User: The target is a bacterial GatB/YqeY domain-containing protein.

Target sequence: MTREMDTMTIRERIQEAIKEATKARDHARLETLRMAKGALLLKEKEKAKGLGISDAESVEVLRSEVRKRRQSLEIYEEHDRPNEVEGLKGEIAVLEEFLPKQLSEADLEDRVRAYLAEHPEMNHPGKLTGAMKKELGDAADGKMLNEVCKKVLA

Starting minibinder: NDFRRRLNRFQRLFLQLLKKLRKARRRARKKGSPRERRRIEKIIIKLLRVYQYFQRQFKRELYLQ

The two are predicted to dock like this:
Amino acid sequence: MTREMDTMTIRERIQEAIKEATKARDHARLETLRMAKGALLLKEKEKAKGLGISDAESVEVLRSEVRKRRQSLEIYEEHDRPNEVEGLKGEIAVLEEFLPKQLSEADLEDRVRAYLAEHPEMNHPGKLTGAMKKELGDAADGKMLNEVCKKVLA
Amino acid sequence: NDFRRRLNRFQRLFLQLLKKLRKARRRARKKGSPRERRRIEKIIIKLLRVYQYFQRQFKRELYLQ
């Protein structure tokens, strides 16, 4: 490979993780990784021939897979199903390894204050939240970002 | 792809059914109908397991690599 590990696409990172999970005989992890790869392959088949999946598209697919699992997790929690809950938490953790880390509230506040210092005209919570969502993308939880923007402008 | 569209539609309808059943469970709890509540709970768990099975069908794509 002519690329450094730090420049690998999400799809490539998942394939490497499948190889390592196979060597380690980590069956639960391997099953989750195979489901993730399958989801990416199906998204790739929607595209014009010869186009690969972008990292942005991979993030979108994996977040959908996490969302479905969190919906199931909520129901199992309501019904006192601890084994199913633990299994789903494990699957979510594996999928999240490949997703951008979400910024903490403190990180968001720093980013919002820095942006506002350079763009003082963005002194309205709605405008600021929209601009920050555009800049930060999937790294920012939308509800948290909105609350931070309101806090900063207060 | 026709298969993927049907799968996505099935999943949406399945979640709608689960939502209705969760609502029915809450009503049975409010009425003090524990037999009905427990029966609905069993159905919810069975359906959730079926839903998870279809979420996992993508494993077949890995065997082509």

Reply: All the structures and binding outcomes here come from prediction rather than measurement.

User: Is Q to S at binder position 52 bad news for predicted binding?

Reply: Yes, it's predicted to be bad news. In the binder's second helix, Q52 hydrogen-bonds to the target's Y76 and lies against it. Serine keeps the bond but loses the packing, and the pose shifts. New contacts form elsewhere, but the binder's R4 gives up its salt bridge with the target's E46, and the binder's I44 leaves the target's H79. A hydrogen bond alone seems insufficient to hold this spot.

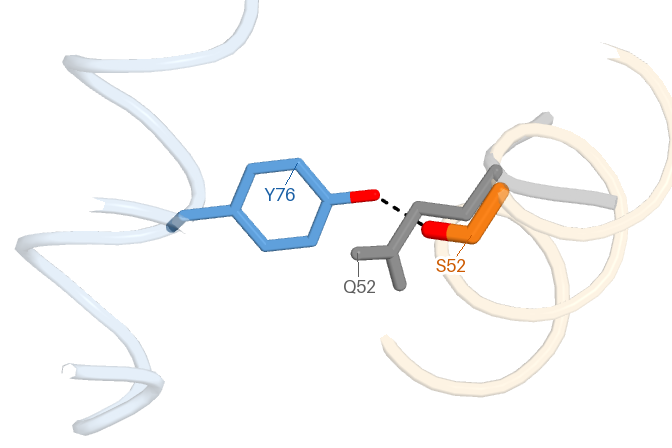
Q to S at position 52 beside the target's Y76, with the old binder laid onto the new pose, the old side chain gray, the new one orange and the target's residues blue. The close-ups each come from a single predicted structure, whose polar contacts are dashed; the text counts only contacts that most of the models share.

User: Is the variant with K to N at position 59 expected to bind better, worse or the same as the baseline?

Reply: About the same, by prediction. K59, on the second helix, only grazes the target's M35. Asparagine sits more closely against it, while the binder's Q55 loses contact with the target's K68. A small polar group probably gains little from a greasy methionine. The starting design remains the baseline.

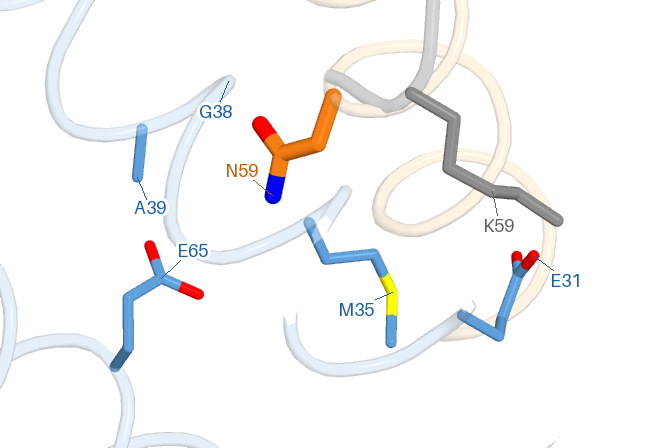
K to N at position 59, with the target's E31, M35, G38, A39 and E65.

User: State whether I to F at position 45 is favourable or unfavourable for predicted binding.

Reply: Strongly unfavourable. I45, on the second helix, nestles against the target's Y76, H79 and R81. With phenylalanine the binder can't be placed reliably, so there are no new contacts to compare. The rigid ring may be too large for a space that suits isoleucine.

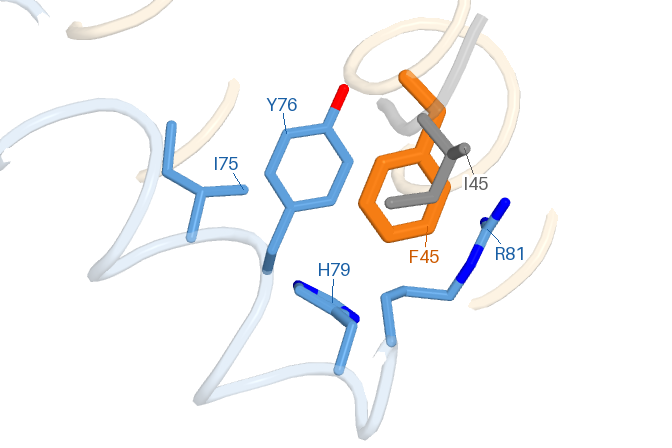
I to F at position 45, with the target's I75, Y76, H79 and R81.

User: True or false: L to M at position 48 would cost the binder some of its predicted binding.

Reply: True, binding is predicted to drop. L48, about a turn along from I45, rests on the target's S72, I75 and Y76, and methionine reaches the same residues. The binder's Q55 loses the target's K68, but that also happens harmlessly with asparagine at 59, so the contacts don't explain the drop. Perhaps branched leucine fits more snugly than flexible methionine.

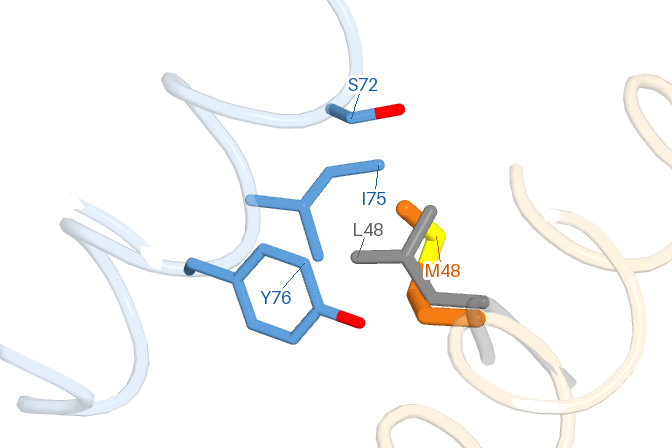
L to M at position 48, with the target's S72, I75 and Y76.

User: Does L to Y at position 62 spell trouble for modelled binding?

Reply: No, the modelled effect is neither good nor bad. L62, near the end of the second helix, just brushes the target's G38. Tyrosine spreads over the target's L41, L42 and K45 and hydrogen-bonds to K45. There appears to be room for a large side chain, but the added contacts bring no clear gain, and leucine stays.

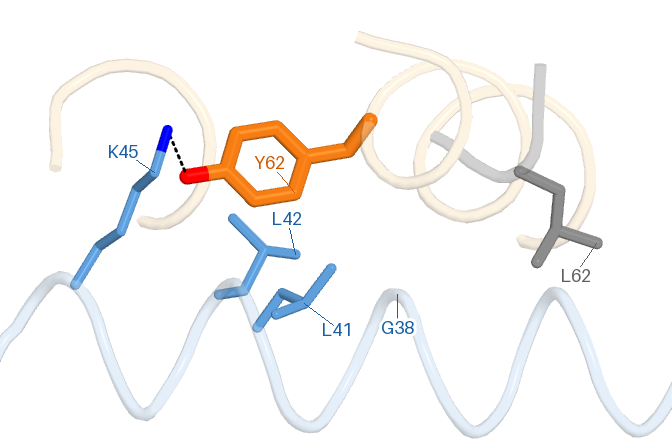
L to Y at position 62, with the old binder laid onto the new pose and the target's G38, L41, L42 and K45.

User: With R to I at position 25, is predicted binding better, worse or the same?

Reply: Far worse. R25, in the first helix, makes only glancing contact with the target's E78 and H79, yet the isoleucine variant has no dependable docked position. Such light contact doesn't explain so large a loss. A positive charge near the acidic E78 may matter even without a close pairing.

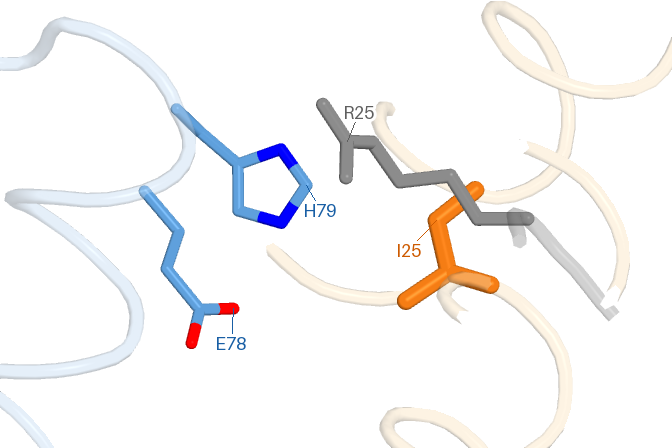
R to I at position 25, with the target's E78 and H79.

User: Is R to A at position 22 computed to be favourable or unfavourable for binding?

Reply: Unfavourable, by a large computed margin. From the first helix, R22 forms salt bridges with the target's E74 and E78 and leans on its I75. Alanine has neither the charge nor the reach for this, which probably explains why the prediction no longer settles on a binding position.

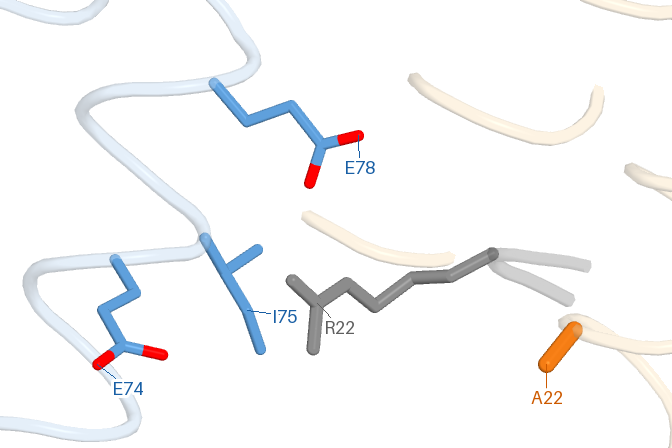
R to A at position 22, with the target's E74, I75 and E78.

User: True or false: K to L at position 59 is expected to weaken binding.

Reply: False; it gains predicted binding. Where lysine hardly meets the target's M35, leucine presses against both M35 and A39. The binder's Q55 again loses the target's K68, but a hydrophobic side chain on this nonpolar patch seems to outweigh that. This variant becomes the baseline.

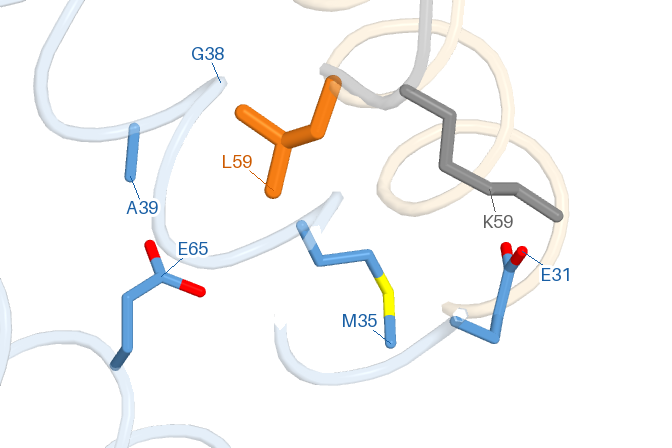
K to L at position 59, with the target's E31, M35, G38, A39 and E65.

User: Is R to D at position 49 bad news in the binding prediction?

Reply: Yes, predicted binding falls. R49, on the second helix, forms a salt bridge with the target's E84 but sits near the like charge of its R81. Aspartate pairs with R81 instead and hydrogen-bonds to the target's Y76. Meanwhile the binder's Q52 switches its hydrogen bond from Y76 to the target's S72, the binder's L62 loses the target's K45, and the binder's R25 pairs with the target's E78. Relieving the repulsion apparently doesn't repay the lost contacts.

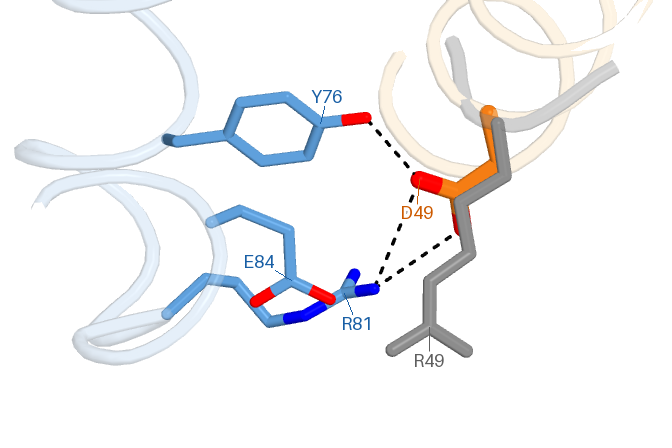
R to D at position 49, with the target's Y76, R81 and E84.

User: How does L to Y at position 59 compare with the baseline in predicted binding?

Reply: Worse. Tyrosine keeps leucine's contacts with the target's M35 and A39, adds G38 and hydrogen-bonds to E65. The binder's R25 gains a salt bridge with the target's E78, but the binder's L48 comes away from the target's S72. The bulky ring may disturb how the second helix lies.

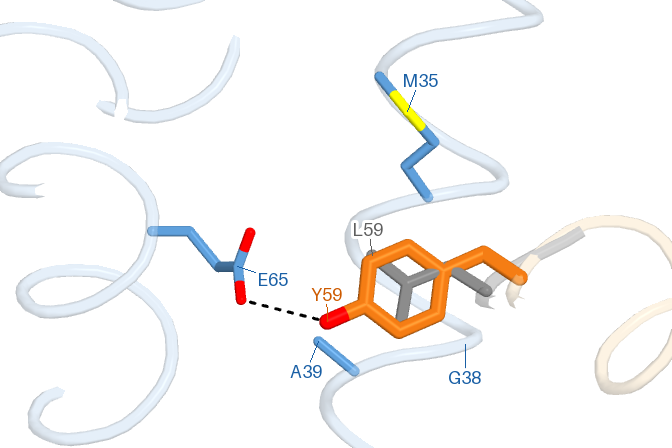
L to Y at position 59, with the target's M35, G38, A39 and E65.

User: State whether R to K at position 22 is favourable or unfavourable for modelled binding.

Reply: Very unfavourable. In this baseline, arginine lies against the target's I75 and pairs with its E78. Lysine only skims I75 and makes no salt bridge, although the binder's R25 picks up E78. Positive charge alone seems not to be enough; arginine's reach and broad, hydrogen-bonding tip probably matter.

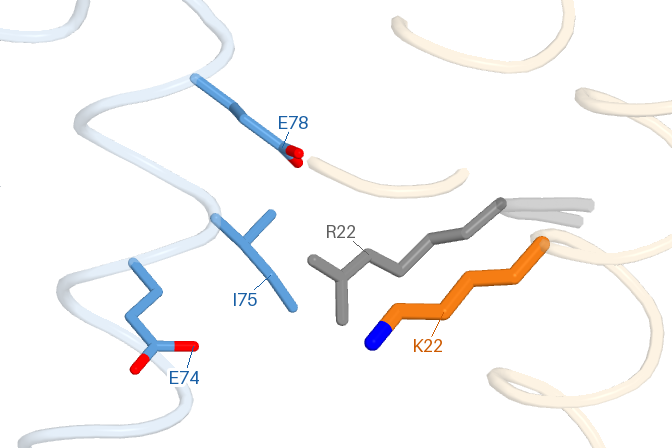
R to K at position 22, with the target's E74, I75 and E78.

User: True or false: L to M at position 62 would give up some predicted binding.

Reply: False; binding is predicted to improve. Leucine now touches the target's L42 and K45, and methionine keeps those while adding G38 and L41. Its flexible, nonpolar chain may follow this surface more closely than leucine or the stiff tyrosine ring. M62 joins L59 in the baseline.

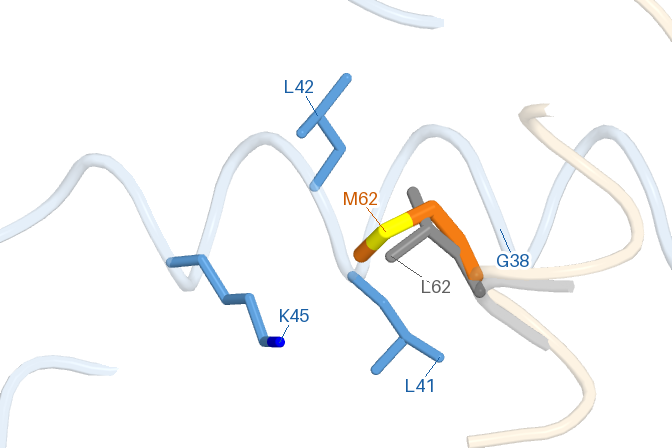
L to M at position 62, with the target's G38, L41, L42 and K45.

User: Is Q to V at position 52 bad news for expected binding?

Reply: No, it's predicted to be good news. Glutamine's hydrogen bond and packing with the target's Y76 give way to faint contact with S72 and Y76, and the binder's M62 loses the target's L41. The contacts don't account for the gain. Since serine keeps the bond and fares worse, a compact nonpolar group may simply suit this spot better than a polar one. V52 is carried forward.

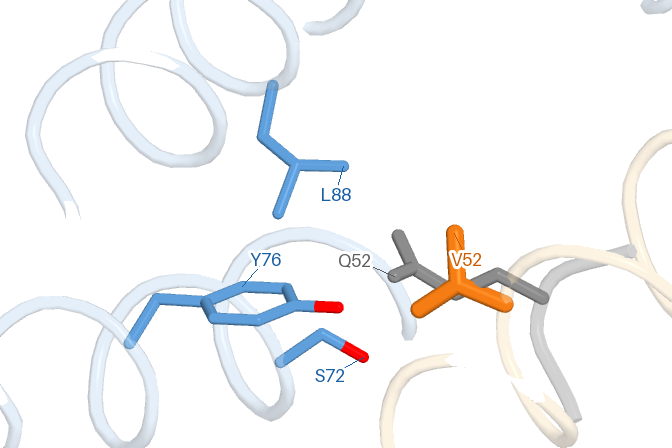
Q to V at position 52, with the target's S72, Y76 and L88.

User: Is the variant with Y to A at position 63 predicted to bind better, worse or the same?

Reply: About the same. Y63, at the far end of the second helix, lies against the target's R34 and K37, and alanine still touches both. That suggests the useful contact comes from near the backbone, with the ring adding little. The baseline keeps tyrosine.

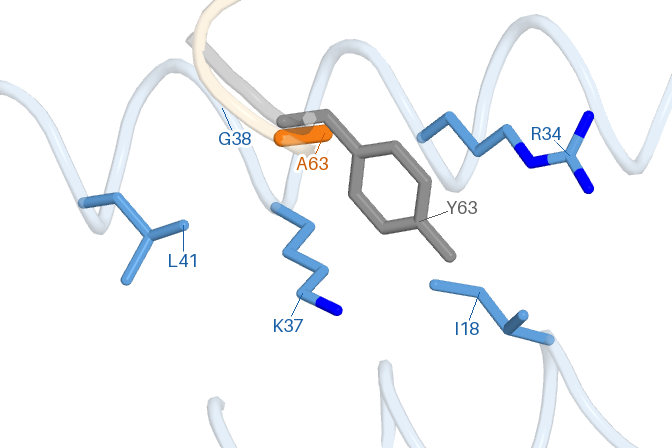
Y to A at position 63, with the target's I18, R34, K37, G38 and L41.

User: Is Y to L at position 63 favourable or unfavourable for predicted binding?

Reply: Unfavourable. Leucine keeps the contacts with the target's R34 and K37 and adds G38, so no lost contact explains the result. Size alone can't either, since both alanine and tyrosine are tolerated. Leucine's branched shape may sit awkwardly against the target's helix.

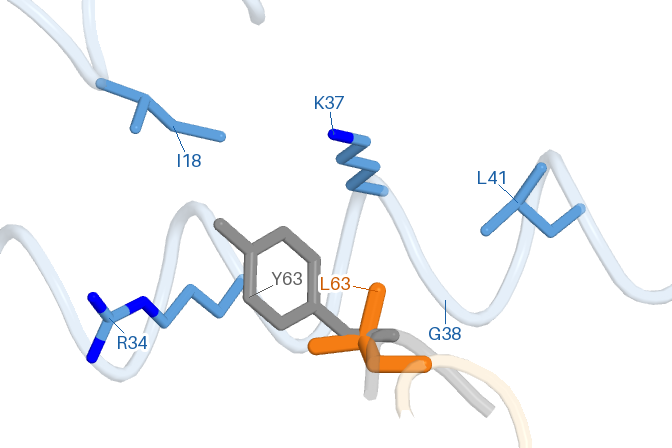
Y to L at position 63, with the target's I18, R34, K37, G38 and L41.

User: True or false: R to N at position 22 would reduce modelled binding.

Reply: True, modelled binding is reduced. Arginine's salt bridges with the target's E74 and E78 and its contact with I75 are replaced by hydrogen bonds to E78 and H79, while the binder's R25 pairs with E78. Those hydrogen bonds may be why the loss is smaller than with alanine or lysine, though each is judged against a different baseline.

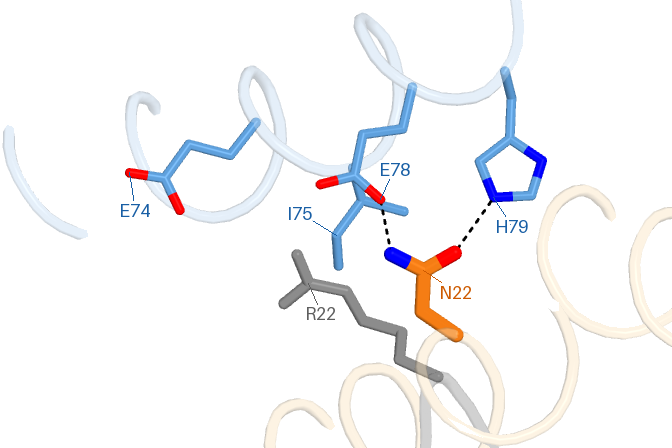
R to N at position 22, with the target's E74, I75, E78 and H79.

User: On the current baseline, is I to F at position 45 bad news for predicted binding?

Reply: Yes, predicted binding drops sharply again. Isoleucine still sits among the target's Y76, H79 and R81, and phenylalanine again leaves the binder's placement uncertain. The gains at 52, 59 and 62 don't rescue it, consistent with a local problem of fit.

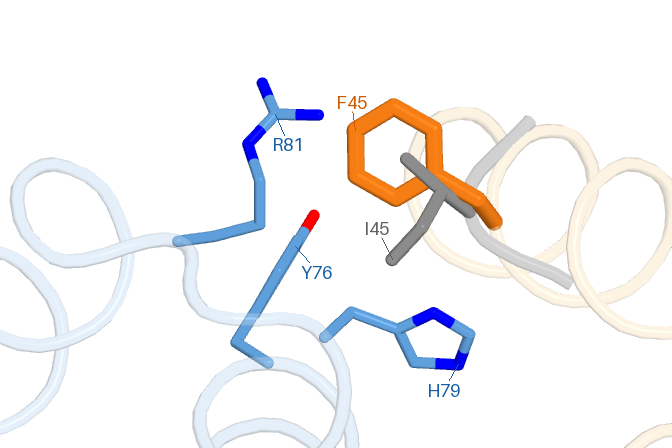
I to F at position 45 on the updated baseline, with the target's Y76, H79 and R81.

User: Does I to S at position 45 make expected binding better, worse or the same?

Reply: Far worse, in the prediction. No convincing complex emerges with serine, which is probably too small and polar to replace isoleucine against the target's Y76, H79 and R81. Together with phenylalanine, this points to a site that needs a nonpolar side chain of a particular size.

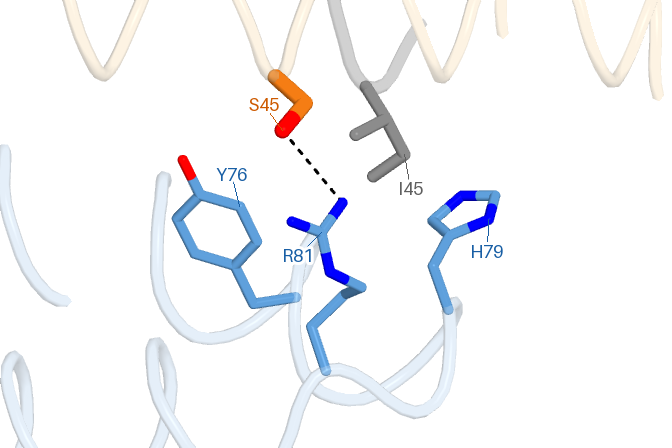
I to S at position 45, with the target's Y76, H79 and R81.

User: State whether L to V at position 59 is favourable or unfavourable for computed binding.

Reply: Heavily unfavourable. Valine keeps the target's M35 but trades A39 for G38, and the binder's M62 loses its own contact with G38. Valine is shorter than leucine and less comfortable in a helix, and either could contribute. Being hydrophobic is apparently not sufficient here.

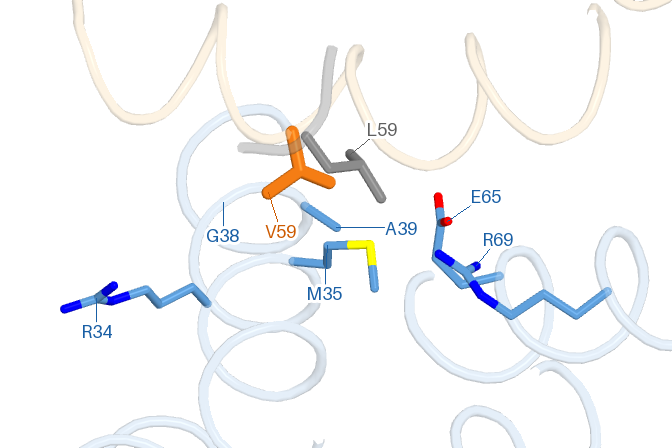
L to V at position 59, with the target's R34, M35, G38, A39, E65 and R69.

User: Which design comes out best overall?

Reply: The one combining K to L at position 59, L to M at position 62 and Q to V at position 52. Its predicted binding is far better than the starting design's, and its interface is modelled with confidence.

Final sequence: NDFRRRLNRFQRLFLQLLKKLRKARRRARKKGSPRERRRIEKIIIKLLRVYVYFQRQFLREMYLQ

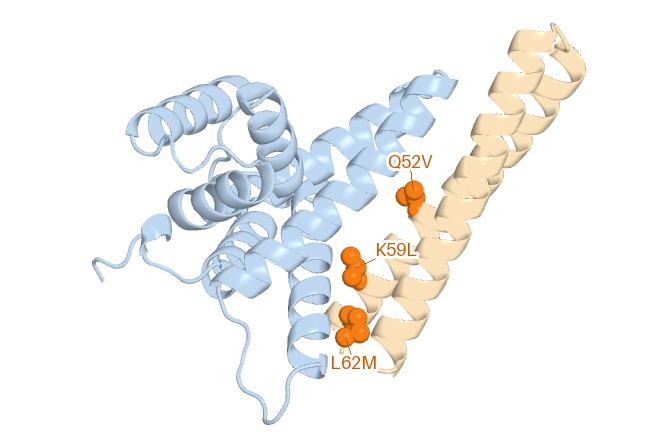
The whole final complex, with the target pale blue, the binder pale orange and the side chains that differ from the start as orange spheres.

User: What does this target want from a binder?

Reply: The predictions favour a binder that covers two helical regions of the target. Around the target's S72 to R81, they favour isoleucine at binder position 45, leucine at 48 and a compact nonpolar valine at 52. Arginine is preferred at 22, facing the target's acidic E74 and E78, and is worth keeping at 25 and 49.

Along the target's M35 to K45, they favour leucine at binder position 59 and flexible methionine at 62, while 63 accepts tyrosine or alanine. The binder's R4, R56 and R60 also form modelled salt bridges with the target's E46, E91 and E31, though no variant tests them.

The predictions argue most strongly against phenylalanine or serine at 45, alanine or lysine at 22, isoleucine at 25 and valine at 59. Smaller losses come with asparagine at 22, methionine at 48, aspartate at 49, serine at 52, tyrosine at 59 and leucine at 63. Overall, they favour side chains of well-matched shape over those that merely add contacts or hydrogen bonds.